Biochemist: The target is a 4Fe-4S ferredoxin-type domain-containing protein from Planctomycetota: MTEFINKLEIKKISRVVQKVQQIASRIDIFCSALLFQVWRRFYYVFNKREIYHSLEKRKGNCLRCGRCCHASFKCQYLEYDENGLSLCKVYDRKPHMCSLYPYNSEDYFDHIKSTCGYKYDE

The starting minibinder, 63 residues long, is: QEEIIIILQMIVDIIFLILIIKIASKGSENAEEIFDRLEEEKNNIMNELDYLLYEIEEREKQQ

Here is the predicted structure of the unmutated complex.
């Protein structure tokens, strides 16, 4: 009786732990991305000149993957065309911090960095 | 001024980060619905701030 009850409790605890770990992983990535949104704005305010200098060194092109548009909260203006490439509804007045991304070699969301078409030399 | 609006955007991001942490610590089964509502509210506020930045940049170009 006691061993059977303990086995059931262990299975229930294991399922709860797995679910909590899945939620915690998604929340951890999201919170890290949101903290990064705060950091990149802070850095911009105090280092604007360095950022524009760094942008002159940026290489590559946007692959229109849309990943930075939902790296944290999904951007309201994000949509996709018939080929699956991202479109910004307000491209002609694209939000300032979006238009600058990535403004230097450190300005990448960690979980999507490898997919970005813009690059900086080491 | 541009810097003030960007600081307001930082404050908005921090407020929503705190709200997300509180929701996560409760472990609510409604977490996805609450997250979607927070996303909508954040987008509404950030869109207003982004539009103000756009207007400031356009005004500075005309000077």
């Amino acid at each position: 009786m006691t061993e059977f009850i303990n086995k059931l409790e262990i299975k229930k605890i294991s399922r709860v732990v797995q679910k909590v770990q899945q939620i915690a992983s998604r929340i951890d990535i999201f919170c890290s991305a949101l903290l990064f949104q705060v950091w990149r704005r802070f850095y911009y305010v105090f280092n604007k000149r360095e950022i524009y200098h760094s942008l002159e060194k940026r290489k590559g092109n946007c692959l229109r993957c849309g990943r930075c548009c939902h790296a944290s909260f999904k951007c309201q203006y994000l949509e996709y065309d018939e080929n699956g490439l991202s479109l910004c509804k307000v491209y002609d007045r694209k939000p300032h911090m979006c238009s600058l991304y990535p403004y230097n070699s450190e300005d990448y969301f960690d979980h999507i960095k490898s997919t970005c078409g813009y690059k900086y030399d080491e | 001024q541009e810097e003030i609006i960007i600081i307001l955007q930082m404050i908005v991001d921090i407020i929503f980060l705190i709200l997300i942490i509180k929701i996560a610590s409760k472990g609510s089964e409604n977490a996805e619905e609450i997250f979607d509502r927070l996303e909508e509210e954040k987008n509404n506020i950030m869109n207003e701030l982004d539009y103000l930045l756009y207007e400031i940049e356009e005004r500075e170009k005309q000077q």

Where does it sit?

Structural biologist: Its first helix lies along the target's helical face, from Ile27 to Lys48. Its second meets the target's loops around Phe73 and Pro95. All structures and binding outcomes here are predicted from models, not measured.

Biochemist: The first step is D13E+Y51L. Binder Asp13 touches target Leu34 and Val38 and pairs with Arg41, while Tyr51 rests on Arg93. Is affinity gained or lost?

Structural biologist: Neither, by prediction, so the starting design remains the current lead. Glu13 keeps the salt bridge but shifts its packing to Gln37, and Leu51 still reaches Arg93.

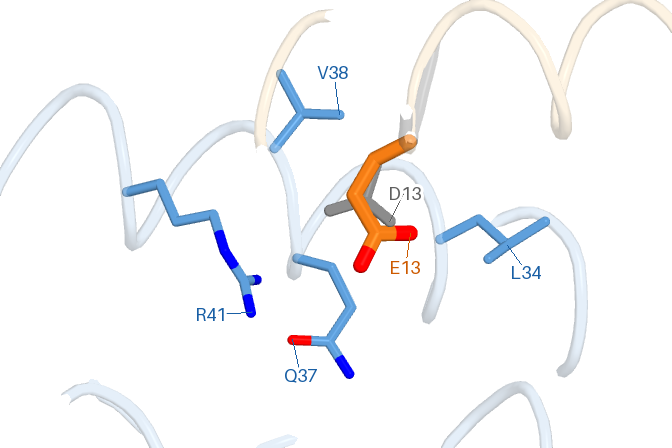
D13E beside target Leu34, Gln37, Val38 and Arg41, with the old side chain gray, the new one orange and target residues blue. Dashes in these pictures mark polar contacts in a single prediction; the text goes by what most predictions agree on, which may be fewer bonds.

Biochemist: In K42Y+D50Y, binder Lys42 starts against target Phe73, and Asp50 against Pro95. What is the expected effect?

Structural biologist: Enhanced binding is expected, and this becomes the current lead. The binder shifts, with Tyr42 covering target Phe30, Leu34, Ser72 and Phe73, and Tyr50 covering Phe73, Tyr77, Pro95 and Cys98. Rings probably suit these largely nonpolar surfaces better than charges, though neither mutation can claim the gain alone.

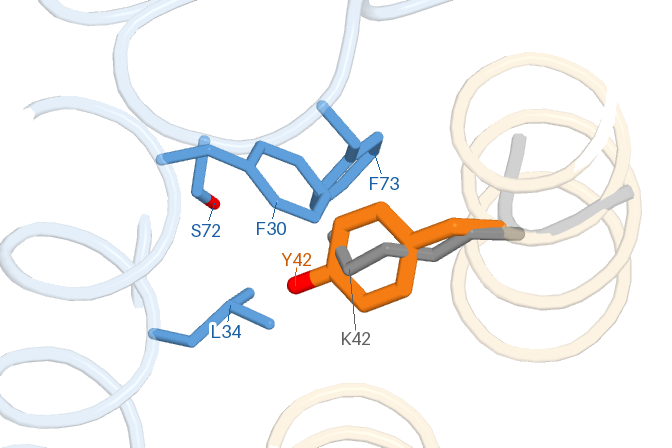
K42Y near target Phe30, Leu34, Ser72 and Phe73, with the old binder laid onto the new pose.

Biochemist: Characterise I20T+Y42F. Binder Ile20 touches target Ile27, Phe30 and Cys31, and Tyr42 sits as just described.

Structural biologist: Predicted binding is unchanged, so neither is kept. Thr20 has the same neighbours and Phe42 loses only Ser72, suggesting that the tyrosine's hydroxyl matters little.

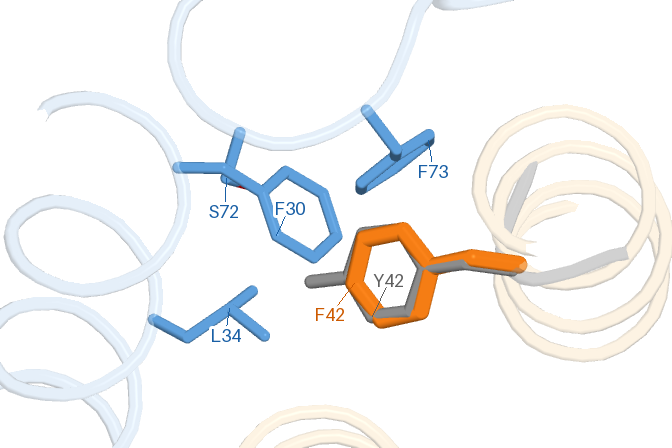
Y42F beside target Phe30, Leu34, Ser72 and Phe73.

Biochemist: Binder Asn47 touches target Phe73 and Cys75 and hydrogen-bonds to Gln76 and the Lys74 backbone. With only N47H, would binding stay the same?

Structural biologist: Yes, in the model, and the current lead stands. Histidine loses Cys75 but still hydrogen-bonds to Lys74 and Gln76, apparently an adequate substitute.

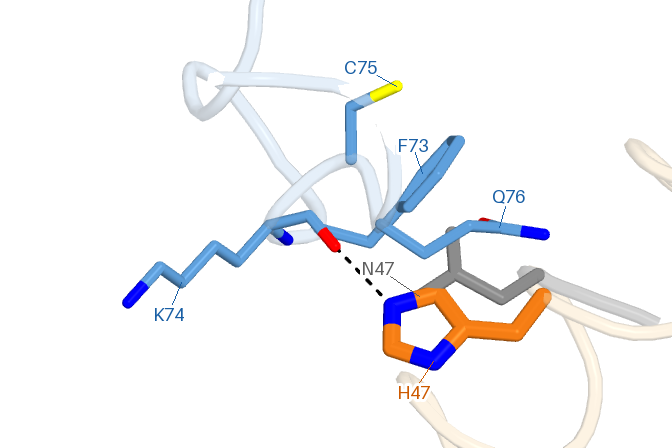
N47H beside target Phe73, Lys74, Cys75 and Gln76.

Biochemist: L17I+N47V changes that asparagine and binder Leu17, which nestles against target Cys31, Leu34 and Leu35. Does the hold strengthen?

Structural biologist: No, it is predicted to weaken, and both are dropped. Ile17 misses Cys31, while Val47 touches only Gln76 and loses the hydrogen bonds. Either could be responsible.

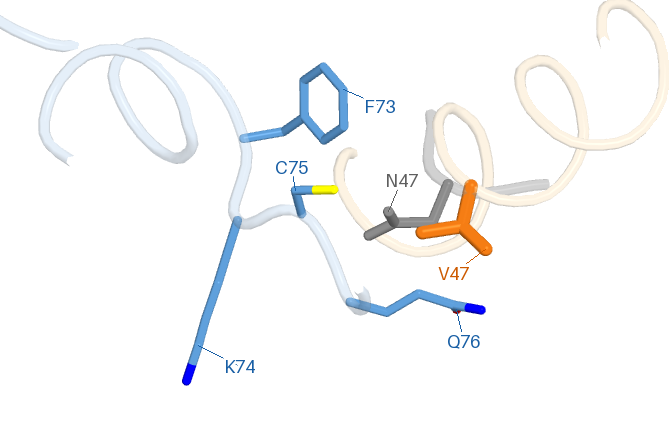
N47V beside target Phe73, Lys74, Cys75 and Gln76.

Biochemist: Binder Glu39 pairs with target Arg26, and Gln62 has no lasting contact. Is binding predicted to drop with E39L+Q62A?

Structural biologist: No, it is predicted to stay level, and we keep the current lead. Leu39 trades the salt bridge for packing on target Phe30, perhaps an even exchange. Ala62 makes no stable contact either.

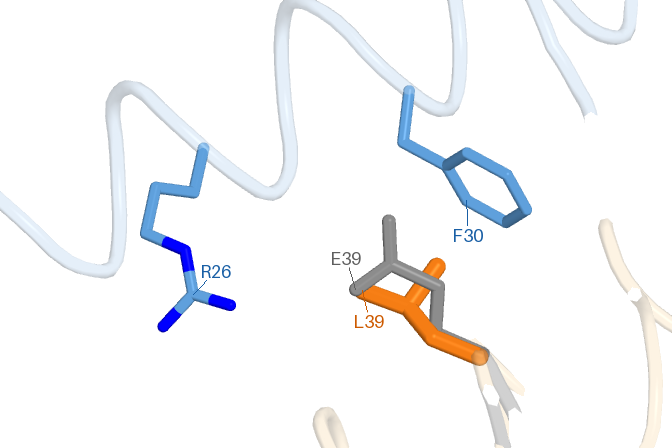
E39L beside target Arg26 and Phe30.

Biochemist: Binder Glu3 touches target Val45 and pairs with Lys48. Does E3D gain or lose affinity?

Structural biologist: Neither is predicted, so Glu3 stays. The shorter acid keeps both contacts, although binder Glu2 loses its own bridge to Lys48.

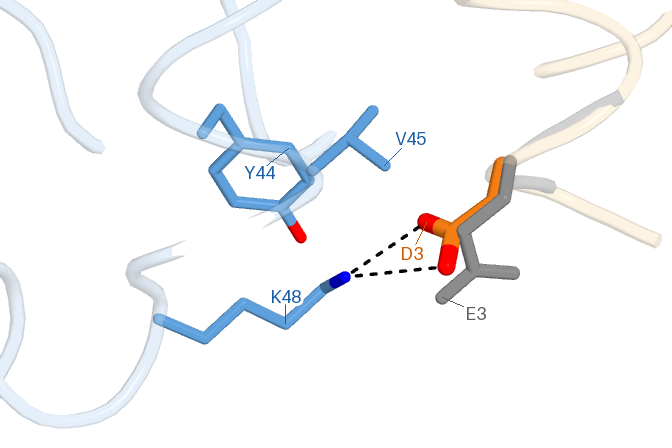
E3D beside target Tyr44, Val45 and Lys48.

Biochemist: What should we expect from Y42K+Y51M? Binder Tyr42 covers the target's Phe30 and Phe73 patch, while Tyr51 now only grazes Gln76 and Tyr77.

Structural biologist: Greatly diminished binding is expected, and both are discarded. The model finds no reliable placement for the binder, so new contacts can't be read. I suspect the lost ring at 42, but this pair doesn't isolate it.

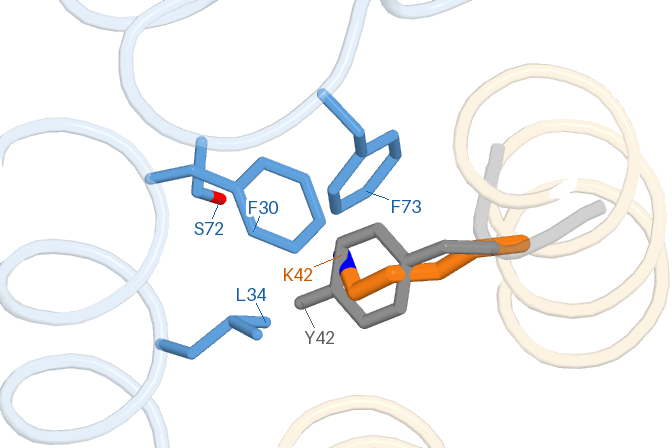
Y42K with target Phe30, Leu34, Ser72 and Phe73.

Biochemist: Binder Glu32 pairs with target Lys19 and Arg26 and touches Ile23. How would you describe E32V?

Structural biologist: Modelled binding is unchanged, as is the current lead. Valine retains only Ile23, so those salt bridges probably contribute little.

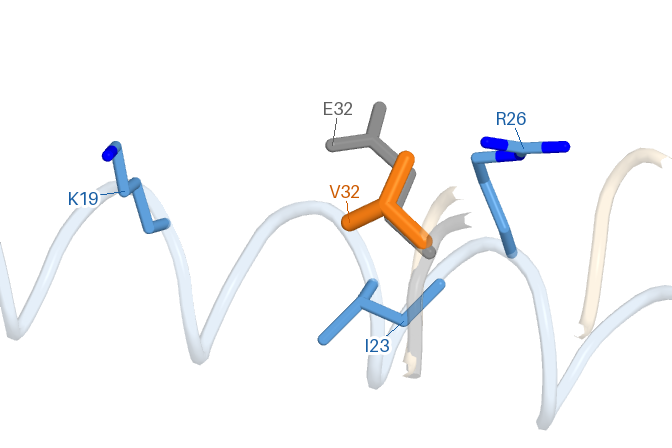
E32V beside target Lys19, Ile23 and Arg26.

Biochemist: Binder Leu53 leans on target Pro95. Would L53E alone leave binding the same?

Structural biologist: No, predicted binding increases, making this the current lead. Glutamate keeps Pro95 and hydrogen-bonds to the side chain and backbone of target His96, which leucine's side chain cannot do. That likely helps, although the pose also shifts, bringing binder Phe16 onto target Phe73.

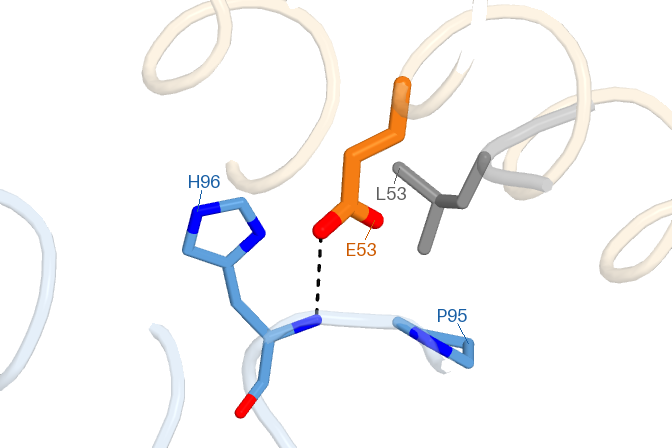
L53E beside target Pro95 and His96.

Biochemist: Binder Ile20 now touches target Phe30 and Phe73, and Asn47 touches Tyr77 and hydrogen-bonds to Gln76. Does I20T+N47H tighten the hold?

Structural biologist: No, the prediction stays roughly where it was, so neither is adopted. Thr20 loses Phe73 and His47 hydrogen-bonds to Tyr77 instead. Binder Leu38 picks up Phe73, possibly compensating.

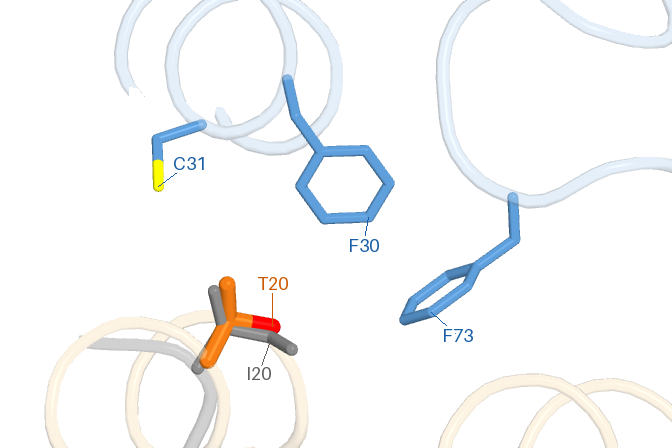
I20T beside target Phe30, Cys31 and Phe73.

Biochemist: In this pose, binder Tyr42 rests on target Phe73 alone. Does Y42T lower predicted binding?

Structural biologist: Yes, sharply, so Tyr42 stays. Threonine hardly reaches Phe73, and binder Ile20 and Phe35 lose it too. Together with the phenylalanine and lysine variants, this suggests that position 42 needs an aromatic ring.

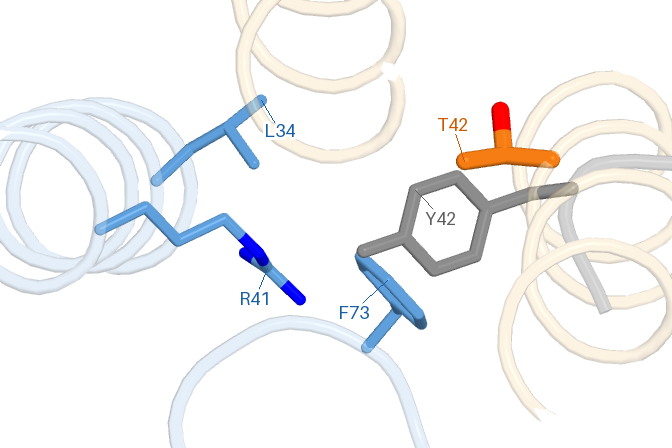
Y42T with target Leu34, Arg41 and Phe73.

Biochemist: Binder Leu17 still meets target Cys31, Leu34 and Leu35, and Glu53 holds Pro95 and His96. Which way does affinity go with L17I+E53H?

Structural biologist: A large loss is predicted, and the current lead stands. The pose shifts, Ile17 again misses Cys31, and His53 retains Pro95 without the His96 hydrogen bonds. Both may contribute.

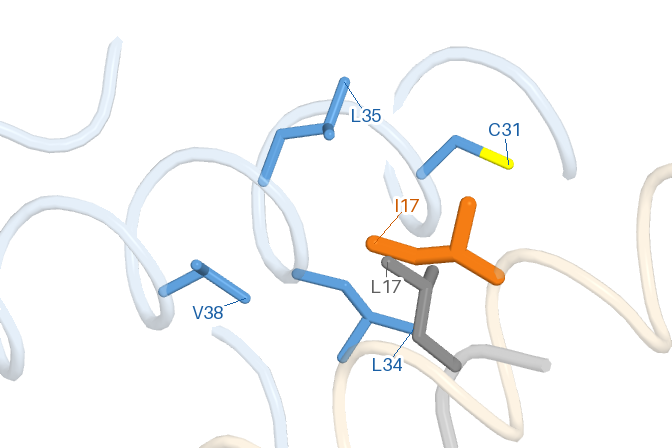
L17I beside target Cys31, Leu34, Leu35 and Val38.

Biochemist: Binder Met10 lies against target Val38, Arg41 and Phe42. What effect is expected from M10D?

Structural biologist: Much weaker binding is expected, so methionine stays. Aspartate gains a salt bridge to Arg41 but loses Phe42, and the pose shifts. The bridge probably cannot repay putting a short, charged group on a greasy surface.

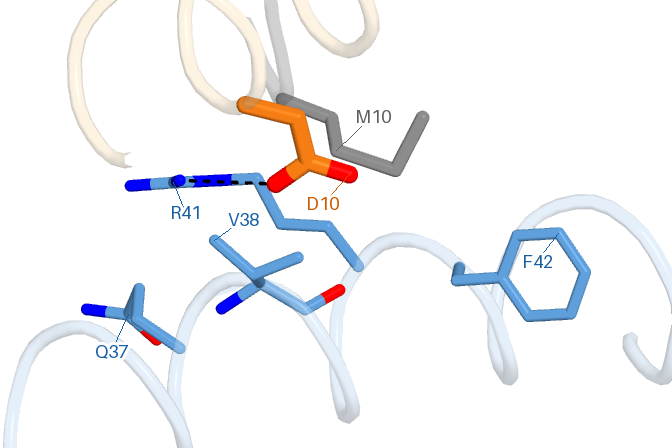
M10D beside target Gln37, Val38, Arg41 and Phe42.

Biochemist: Characterise N30H+N47H. Binder Asn30 sits in a loop without lasting target contact, and Asn47 meets target Gln76 and Tyr77.

Structural biologist: Predicted binding improves, and both enter the current lead. His47 packs against and hydrogen-bonds to Tyr77, which binder Tyr50 now touches too. Yet His30 makes no stable contact, and N47H brought no gain alone on an earlier lead or with I20T, so the contacts don't fully explain this.

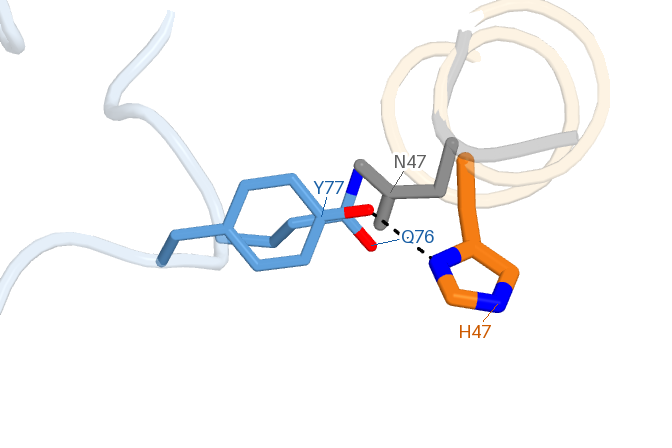
N47H beside target Gln76 and Tyr77.

Biochemist: Binder Ile6 sits among target Arg41, Tyr44, Val45 and His96, and Ile20 against Phe30 and Phe73. Would binding hold steady with I6K+I20V?

Structural biologist: No, it falls steeply in the model, and neither is kept. Lys6 hydrogen-bonds to His96 and reaches Met97 but leaves Arg41, while Val20 loses Phe73. Since Thr20 was tolerated, I suspect the positive charge near Arg41, though it isn't isolated.

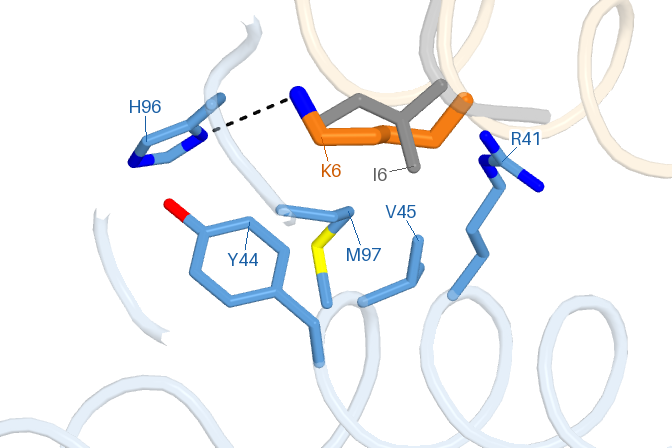
I6K beside target Arg41, Tyr44, Val45, His96 and Met97.

Biochemist: Binder Phe16 and Glu39 both touch target Phe73, and Glu39 hydrogen-bonds to the Lys74 backbone. Does F16V+E39V strengthen binding?

Structural biologist: No, predicted binding is far weaker, and both are dropped. Val16 meets Phe30 and Leu34, Val39 meets Phe30, and neither holds Phe73. Uncovering that ring may be the cost, but the blame can't be divided.

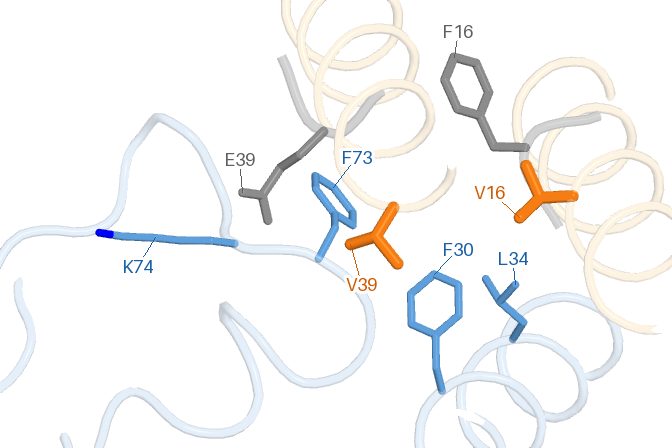
F16V+E39V beside target Phe30, Leu34, Phe73 and Lys74.

Biochemist: Which design is best overall?

Structural biologist: The one carrying N30H+K42Y+N47H+D50Y+L53E, predicted to bind far better than the start, with a confidently modelled interface: QEEIIIILQMIVDIIFLILIIKIASKGSEHAEEIFDRLEEEYNNIMHELYYLEYEIEEREKQQ

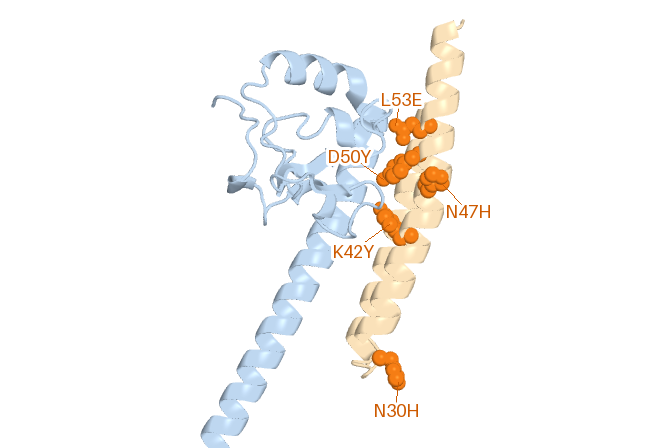
The final complex, with the target pale blue, the binder pale orange and side chains that differ from the start as orange spheres.

Biochemist: What does this target want from a binder?

Structural biologist: Along its helical face, the predictions favor nonpolar side chains: binder Met10 on target Val38 and Phe42, probably Ile6 by Tyr44 and Val45, and Leu17 reaching Cys31. Acids at binder positions 3 and 13, of either length, complement target Lys48 and Arg41.

At the loops, they favor an aromatic at binder position 42 against target Phe73, and Glu53 hydrogen-bonding to His96. With less certainty, they favor binder Phe16 on Phe73, Tyr50 over Tyr77 and Pro95, and a hydrogen-bonding residue at 47.

They argue against aspartate at 10 and a small side chain at 42 and, from paired mutations only, against lysine at 6 or 42, isoleucine at 17 and stripping several contacts from target Phe73 at once.